# Tuning an Antibody Fv Against 5-Carboxymethyl-2-hydroxymuconate Delta-Isomerase

The target is 5-carboxymethyl-2-hydroxymuconate Delta-isomerase from Pseudoalteromonas.

Target sequence: MPHFILEHSANLPIETEALVSQVQQFACACGLFDPTSVKTRAVAFEHFQLGDGKQGFIHLQIHMMAGRTLEQKQMLTEGALKLLLAKVGEHFALSVHCYDLLSDIYRKN

Starting antibody, heavy and light variable domains: VH: QVQLVESGAEVKKPGSSVKVSCKASGGTFSRLNFSWVRQAPGRGLEWMGRFLTLQGKANYAQNFPGRVTITADKSTSTVYMELRSLTSDDTAVYYCARLDLVIGIDVWGQGTMVTVSS VL: AIRMTQSPSTLSASVGDRVTITCRASQTINSWLAWYQQKPGKAPKLLIYDASKLESGVPSRFSGSGSGTEFTLTISSLQPDDFATYYCQQQYNPTELTFGQGTRLEIK

The two are predicted to dock like this:
Amino acid sequence: MPHFILEHSANLPIETEALVSQVQQFACACGLFDPTSVKTRAVAFEHFQLGDGKQGFIHLQIHMMAGRTLEQKQMLTEGALKLLLAKVGEHFALSVHCYDLLSDIYRKN
Amino acid sequence: QVQLVESGAEVKKPGSSVKVSCKASGGTFSRLNFSWVRQAPGRGLEWMGRFLTLQGKANYAQNFPGRVTITADKSTSTVYMELRSLTSDDTAVYYCARLDLVIGIDVWGQGTMVTVSS
Amino acid sequence: AIRMTQSPSTLSASVGDRVTITCRASQTINSWLAWYQQKPGKAPKLLIYDASKLESGVPSRFSGSGSGTEFTLTISSLQPDDFATYYCQQQYNPTELTFGQGTRLEIK
Repeated sequence: MPHFILEHSANLPIETEALVSQVQQFACACGLFDPTSVKTRAVAFEHFQLGDGKQGFIHLQIHMMAGRTLEQKQMLTEGALKLLLAKVGEHFALSVHCYDLLSDIYRKN
Repeated sequence: QVQLVESGAEVKKPGSSVKVSCKASGGTFSRLNFSWVRQAPGRGLEWMGRFLTLQGKANYAQNFPGRVTITADKSTSTVYMELRSLTSDDTAVYYCARLDLVIGIDVWGQGTMVTVSS
Repeated sequence: AIRMTQSPSTLSASVGDRVTITCRASQTINSWLAWYQQKPGKAPKLLIYDASKLESGVPSRFSGSGSGTEFTLTISSLQPDDFATYYCQQQYNPTELTFGQGTRLEIK
């Protein structure tokens, strides 16, 4: 059931659909999730400003059910960051964070 | 740097099993993931399976239905591959390797020759 | 399983030549393709990942290109150390990795 949400500047040097596909494949490969439950999407920001002078940005949010260890979460976010760096390079500001969802207040069909 | 050292060569009879060990050093064992790859003499590379150490989870190639088990022992920083029901077609060099989920198979052991003969 | 087919099976070339090895996947694998070099009696060595990214320490005369189903490995100026067998590998299916059958690059 994890949601992988890419927020990014509209100036990426790669097709956004390809980036979404790559993130989906990584999520399926890492062994933390049922591959059939992974949902990946992106939203582009046409207007942005960055304090560090970077060319653009990608911020990946990962929302997942609680129960993974801190070490598993660290490998997830570090691996995803490594993937993003390989795709757009060091001139983009890149960040990844994951968030635990509480099963008692999560609903889906 | 991560280094992978495999157990020594083995000679086995058809119908038996073999268990190859791979000792990892130069990193945090729980952060390493592994693949096993074999190569018959004069032949190409054949992927056998992977082990995701933090998850304690393995996946196996469909060419080895029910014959391969990959396990790990964190206390000795060692990963194992067991191949059961050996035939002469299983004569090969068996490589353990580090699996990086972004880069791929980037660090290789020296290989273990397993010979299956009657 | 995703089949990976390399061509040619054997390639003869001279030092200084530009050589190209092709790898075809039986379905799209996007850019999730790696290239390996193997010399006799040695373990394989990773050259290229993600279709075109050079692994650390690999000489810049090696390059990779392609996406989807068609991929190439190019050596721009062949050196004596480059005579080896080359394998492609898809990483698109993370639980069923597959290698091409190999291309043996021989000295002419």

Every structure and every outcome below is computed: a model's judgment of the interface, not a laboratory assay, decides how each edit is labelled.

## Step 1: heavy Gln55 to Glu, heavy Lys57 to Val, light Ser31 to Thr

Heavy Gln55, in CDR-H2, hydrogen-bonded to the backbone of target Cys30 and lay against target Leu32. Nearby heavy Lys57 grazed target Gly31. Light Ser31, in CDR-L1, hydrogen-bonded to target Gln22 and Lys87.

Should the antibody carry these three edits, its affinity for the target is predicted to fall sharply. The parent stayed as it was. Glu55 lost the bond to Cys30 but still touched Gly31 and Leu32, Val57 made no steady contact, and Thr31 kept both of its hydrogen bonds. The lost polar contacts in CDR-H2 may explain the drop, though the step does not say which edit mattered most.

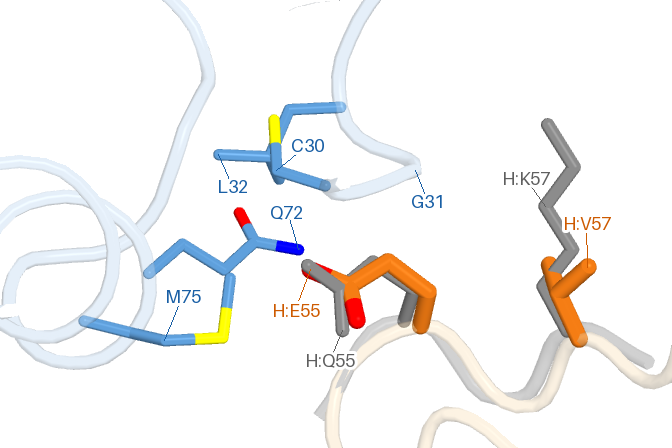
Heavy Gln55 to Glu and heavy Lys57 to Val, with the old side chains in gray, the new ones in orange and target residues including Cys30, Gly31 and Leu32 in blue. In every panel, a dashed line is a polar contact in that particular model; the text goes by what most predictions agree on, which may be fewer bonds.

## Step 2: heavy Leu54 to Gly, heavy Val102 to Ser, light Asp50 to Gln

Heavy Leu54, in CDR-H2, rested on target Glu71, Gln72 and Met75. Heavy Val102, in CDR-H3, sat against target Phe26, Lys82 and Leu83. Light Asp50, in CDR-L2, formed a salt bridge with target Lys87.

Once these edits were made, the interaction with the target was, by prediction, severely undermined, and the parent was kept. The model could not place the variant reliably, so there are no new contacts to read. A plausible reason is that the set removed two greasy side chains and a negative charge facing a lysine, all at once.

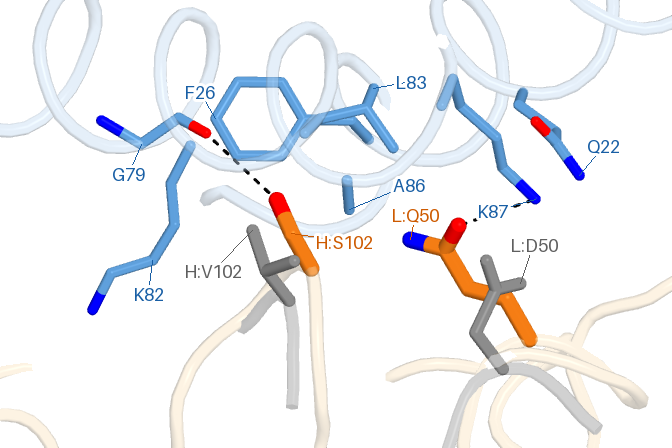
Heavy Val102 to Ser and light Asp50 to Gln, shown with target residues including Phe26, Lys82, Leu83 and Lys87.

## Step 3: heavy Leu54 to Ala, light Pro94 to Val

Heavy Leu54 came up again, with its contacts to target Glu71, Gln72 and Met75. Light Pro94, in CDR-L3, lay against target Ala29.

Once both edits are in the sequence, affinity is expected to be about unchanged, so the parent was not replaced. Ala54 still touched Met75, and its backbone hydrogen-bonded to Gln72; Val94 still lay against Ala29. Alanine is smaller than leucine but still nonpolar, which may be why this patch tolerated it.

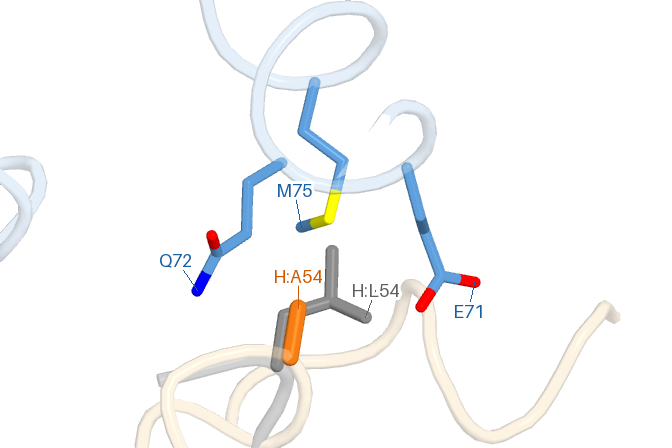
Heavy Leu54 to Ala beside target Glu71, Gln72 and Met75.

## Step 4: heavy Arg31 to Lys, heavy Leu52 to Val

Heavy Arg31, in CDR-H1, was the busiest residue in the parent: it formed salt bridges with target Glu71 and Glu78, hydrogen-bonded to Gln74 and lay along Met75. Heavy Leu52, in CDR-H2, grazed target Ala29, Cys30 and Gly31.

Should the antibody carry this pair, its affinity for the target is predicted to fall by a large margin. The parent carried on unchanged. Lys31 made no steady contact, Val52 grazed Ala29 and Cys30, and heavy Gln55 exchanged its hydrogen bond to Cys30 for contact with Gly31. Lysine keeps the positive charge, so charge alone was probably not enough here; arginine can form more hydrogen bonds.

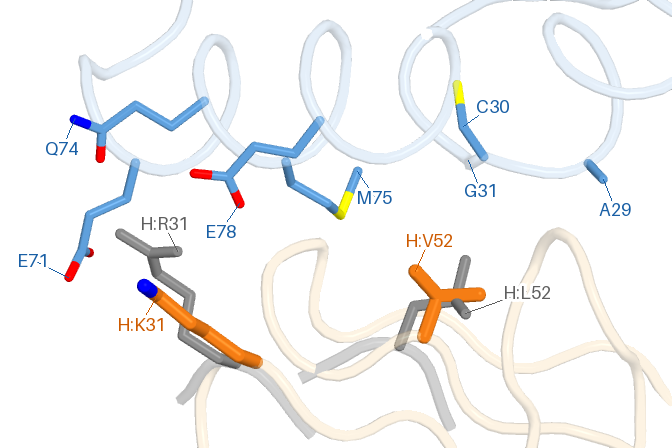
Heavy Arg31 to Lys and heavy Leu52 to Val, near target residues including Glu71, Gln74, Met75 and Glu78.

## Step 5: light Tyr92 to Val, light Pro94 to Arg

Both residues sit in CDR-L3. Light Tyr92 lay against target Gln25, and light Pro94 against target Ala29.

Once these edits were made, the interaction was predicted to be preserved much as in the parent, which stayed in place. Val92 grazed Gln25, while Arg94 still covered Ala29. The smaller valine gave up some contact, and the longer arginine may have made up for it, but the pair cannot be separated.

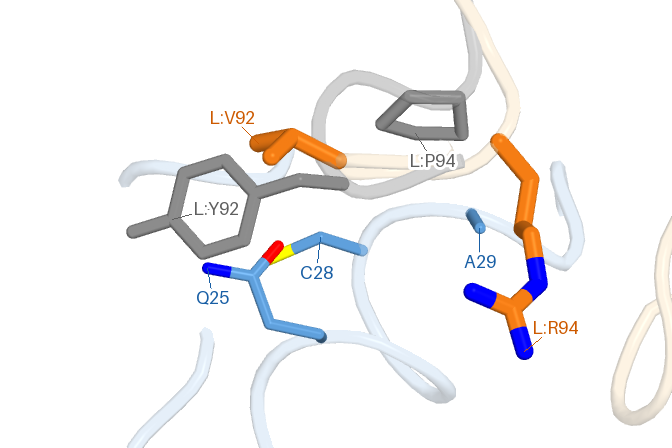
Light Tyr92 to Val and light Pro94 to Arg beside target Gln25, Cys28 and Ala29.

## Step 6: light Ser31 to Thr, light Lys53 to Asn, light Pro94 to Tyr

Light Ser31 hydrogen-bonded to target Gln22 and Lys87. Light Lys53, in CDR-L2, hydrogen-bonded to the backbone of target Ala86 and lay against that residue. Light Pro94 touched target Ala29.

Once all three are in the sequence, affinity is predicted to be higher, and they were carried forward together as the new parent. Thr31 kept both hydrogen bonds, Asn53 now grazed Ala86, and Tyr94 covered Cys28 as well as Ala29. Heavy Gln55 also gained contact with Gly31. The broad aromatic ring of tyrosine is a likely contributor, though the edits were never tested apart.

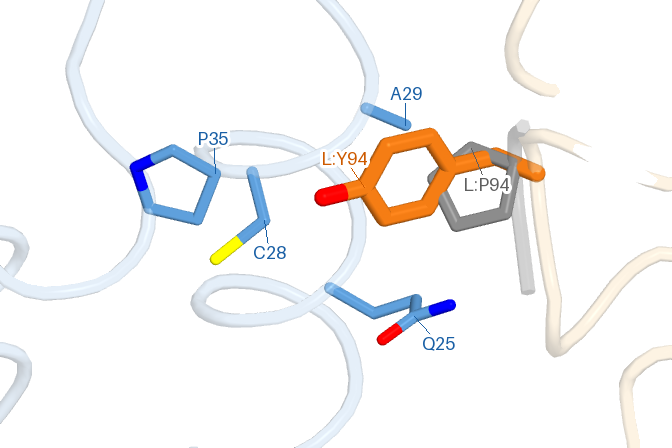
Light Pro94 to Tyr with target Gln25, Cys28, Ala29 and Pro35.

## Step 7: heavy Gln55 to Glu, light Gln91 to Leu

Heavy Gln55 hydrogen-bonded to the backbone of target Cys30 and touched Gly31 and Leu32. Light Gln91, in CDR-L3, grazed target Gln25.

Should the antibody carry this pair, its affinity for the target is predicted to rise. Both edits joined the parent. Yet Glu55 touched only Leu32, Leu91 made no steady contact, and heavy Leu101 lost its contact with Phe26, while heavy Arg31 gained one with Met75. These contacts do not explain the gain. They do show that Glu55, part of the losing set in step 1, can belong to a favorable one.

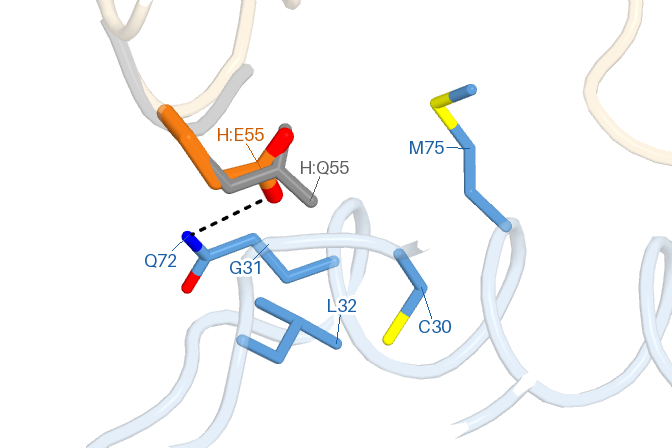
Heavy Gln55 to Glu near target residues including Cys30, Gly31, Leu32 and Gln72.

## Step 8: heavy Arg31 to Pro, heavy Arg50 to Lys

Heavy Arg31 touched target Glu71 and Met75, hydrogen-bonded to Gln74 and formed a salt bridge with Glu78. Heavy Arg50, in CDR-H2, hydrogen-bonded to the backbone of target Ala29.

Once these edits were made, the interaction with the target was predicted to be badly undermined, and the parent was retained. Pro31 grazed Glu71, Lys50 grazed Ala29, and heavy Glu55 picked up contact with Gly31. Proline has no charge to offer the target's glutamates, a probable part of the loss.

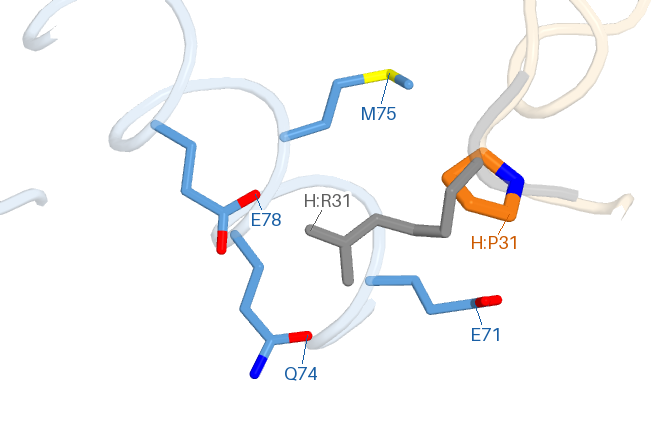
Heavy Arg31 to Pro beside target Glu71, Gln74, Met75 and Glu78.

## Step 9: heavy Arg31 to Ile, heavy Leu52 to Asp

Heavy Arg31 held the same contacts with target Glu71, Gln74, Met75 and Glu78. Heavy Leu52 grazed target Ala29, Cys30 and Gly31.

Once this pair is in the sequence, affinity is expected to be far lower, so the parent did not change. The model gave no dependable placement, and new contacts cannot be described. Isoleucine could touch Met75 but cannot pair with Glu78, which may account for some of the fall.

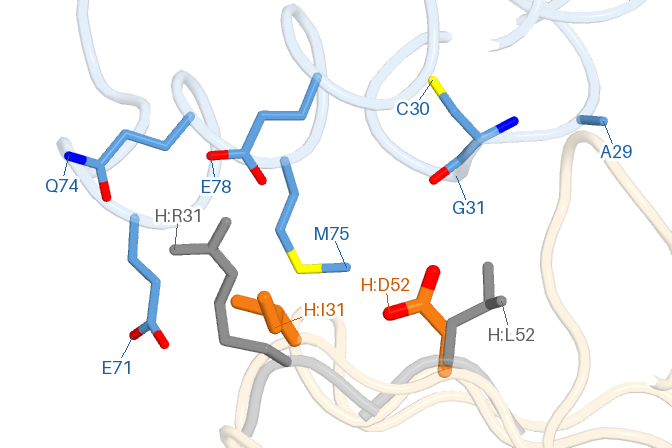
Heavy Arg31 to Ile and heavy Leu52 to Asp, laid onto the parent's pose, with target residues including Glu71, Met75 and Glu78.

## Step 10: heavy Ser30 to Leu, light Thr31 to Asp, light Asn53 to Ser

Heavy Ser30, in CDR-H1, hydrogen-bonded to target Glu71. Light Thr31 hydrogen-bonded to target Gln22 and Lys87, and light Asn53 to the backbone of target Ala86.

Should the antibody carry these edits, its affinity for the target is predicted to fall. The parent remained. Leu30 grazed Glu71 and Met75, Asp31 kept Gln22 but lost Lys87, Ser53 grazed Ala86, and light Trp32 lost a hydrogen bond to Gln22. The likely cause is the combined loss of hydrogen bonds.

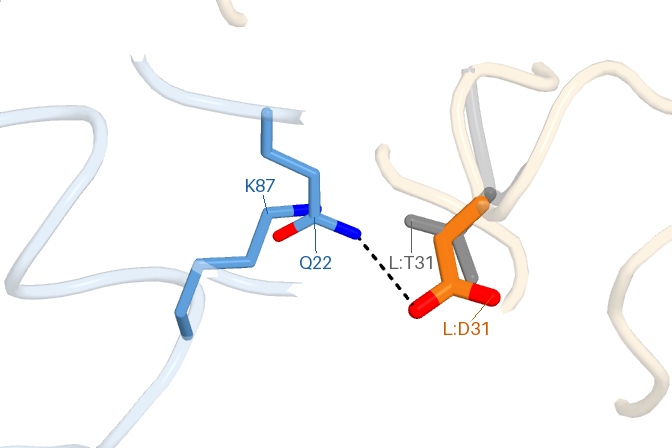
Light Thr31 to Asp with target Gln22 and Lys87.

## Step 11: heavy Ile103 to Glu, light Asn30 to Glu

Heavy Ile103, in CDR-H3, lay against target Lys82. Light Asn30, in CDR-L1, grazed target Ser21 and Gln22.

Once these edits were made, the interaction with the target was predicted to be strengthened, and both entered the parent. Glu103 still lay against Lys82, Glu30 hydrogen-bonded to Ser21 and Gln22, and heavy Leu101 touched Phe26 again. A negative charge beside Lys82 and new hydrogen bonds in CDR-L1 both look favorable; their shares are unknown.

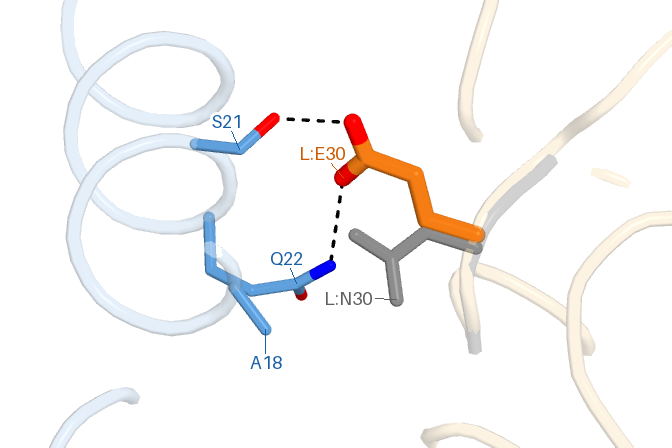
Light Asn30 to Glu with target Ala18, Ser21 and Gln22.

## Step 12: heavy Thr28 to Met, heavy Arg50 to Gly, light Tyr94 to Glu

Heavy Thr28, in CDR-H1, grazed target Glu71. Heavy Arg50 hydrogen-bonded to the backbone of target Ala29, and light Tyr94 covered target Cys28 and Ala29.

Once all three are in the sequence, affinity is predicted to be much lower, and the parent was left alone. Met28 still grazed Glu71, Gly50 made no steady contact, Glu94 kept only Ala29, and heavy Glu55 lost a hydrogen bond to Gln72. Glycine has no side chain to replace arginine's, and glutamate lacks tyrosine's ring; either could have contributed.

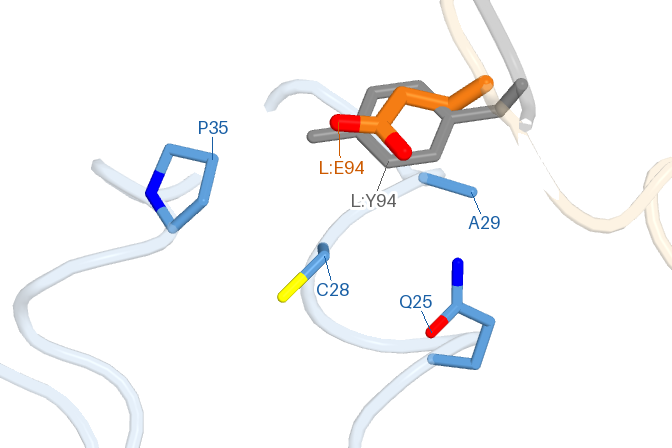
Light Tyr94 to Glu near target Gln25, Cys28, Ala29 and Pro35.

## Step 13: heavy Arg31 to Ser, light Tyr92 to Gln

Heavy Arg31 again engaged target Glu71, Gln74, Met75 and Glu78. Light Tyr92 lay against target Gln25, and its backbone hydrogen-bonded to the same residue.

Should the antibody carry this pair, its affinity for the target is predicted to fall. The parent stood. Ser31 made no steady contact, and heavy Glu103 lost its contact with Lys82. Gln92 kept the backbone bond and added another to Gln25, while light Tyr94 gained one to the backbone of Cys28. With the light chain gaining contacts, the loss of arginine's charge and length is the likelier cause.

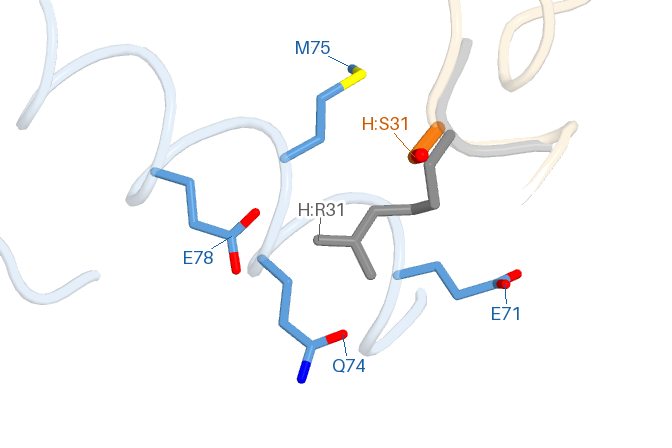
Heavy Arg31 to Ser beside target Glu71, Gln74, Met75 and Glu78.

## Step 14: heavy Arg50 to Lys, heavy Glu103 to Gly

Heavy Arg50 hydrogen-bonded to the backbone of target Ala29, and heavy Glu103 lay against target Lys82.

Once these edits were made, the interaction was predicted to hold about as well as in the parent, which was kept. Lys50 grazed Ala29 and Gly103 grazed Lys82. Heavy Leu101 lost Phe26, but light Tyr49 gained contact with Lys82 and light Asn53 with Ala86. Those gains may have balanced the losses.

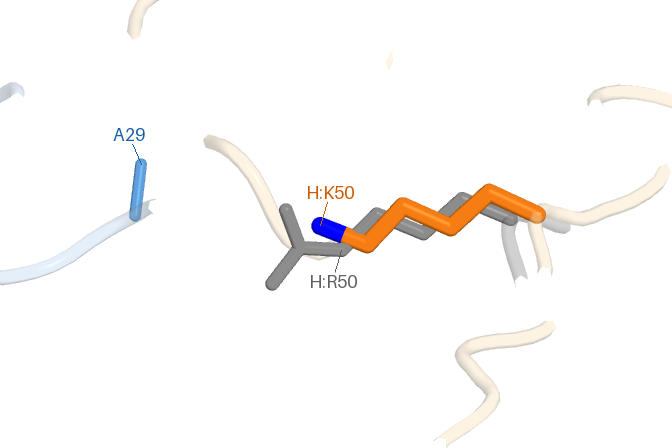
Heavy Arg50 to Lys beside target Ala29.

## Step 15: heavy Leu52 to Met, heavy Glu103 to Asn, light Asp50 to Lys

Heavy Leu52 grazed target Ala29, Cys30 and Gly31. Heavy Glu103 lay against target Lys82, and light Asp50 formed its salt bridge with target Lys87.

Once these edits are in the sequence, affinity is expected to be far lower, and the parent was not replaced. No trustworthy pose emerged. Lys50 would set a positive charge near Lys87, where like charges repel, a reasonable suspect for much of the loss.

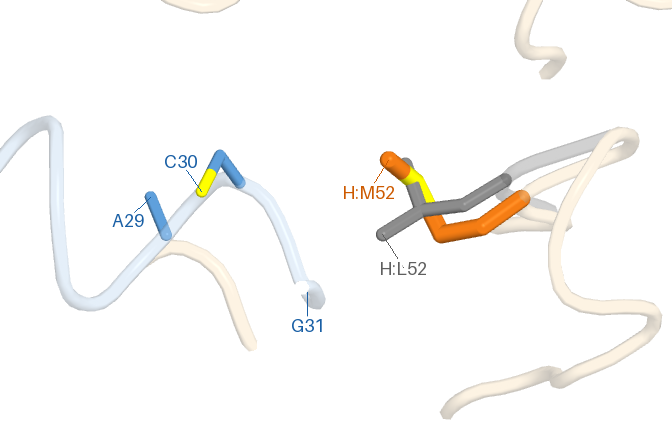
Heavy Leu52 to Met, laid onto the parent's pose, with target Ala29, Cys30 and Gly31.

## The final design

The overall best was the parent set in step 11. It carries heavy Gln55 to Glu and Ile103 to Glu, and light Asn30 to Glu, Ser31 to Thr, Lys53 to Asn, Gln91 to Leu and Pro94 to Tyr. Its affinity is predicted to be far higher than the starting antibody's.

Final antibody, heavy and light variable domains: VH: QVQLVESGAEVKKPGSSVKVSCKASGGTFSRLNFSWVRQAPGRGLEWMGRFLTLEGKANYAQNFPGRVTITADKSTSTVYMELRSLTSDDTAVYYCARLDLVEGIDVWGQGTMVTVSS VL: AIRMTQSPSTLSASVGDRVTITCRASQTIETWLAWYQQKPGKAPKLLIYDASNLESGVPSRFSGSGSGTEFTLTISSLQPDDFATYYCQQLYNYTELTFGQGTRLEIK

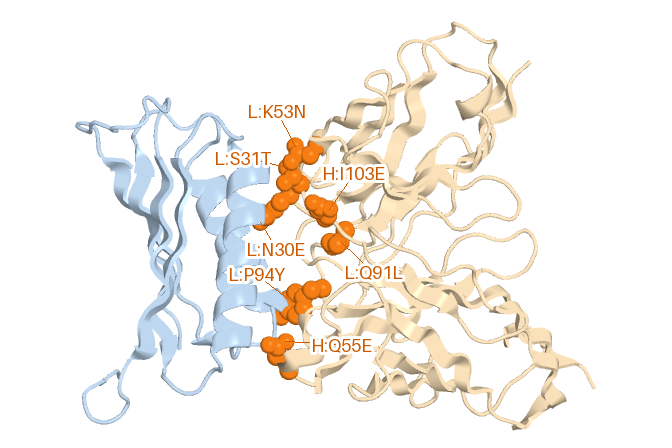
The whole final complex, with the target in pale blue, the binder in pale orange and the side chains that differ from the start as orange spheres.

## What this target wants from a binder

The predictions favor arginine at heavy 31, facing target Glu71, Gln74, Met75 and Glu78. Lysine, proline, isoleucine and serine all appeared in losing sets. Each had a companion edit, but the pattern is the most consistent here.

They also favor a negative charge at light 50, opposite target Lys87; glutamine and lysine there both came in sets that lost the pose. Glutamate at heavy 103 suits target Lys82, though glycine was tolerated in one pair. At light 30, glutamate came with a gain and hydrogen bonds to target Ser21 and Gln22.

Nonpolar side chains suit heavy 54 and 102. Alanine was tolerated at 54, while glycine at 54 and serine at 102 shared one large loss. At light 94, tyrosine covers target Cys28 and Ala29 and is the best-supported choice; glutamate there fell within a losing set. Heavy 50 can apparently be arginine or lysine, but glycine is a risk. Small hydrogen-bonding residues serve heavy 30, light 31 and light 53.

What to avoid, then, is stripping charge from heavy 31 or light 50, or trimming several contacts at once. Heavy 52 and 57 remain open questions, because their replacements appeared only in losing sets alongside other edits.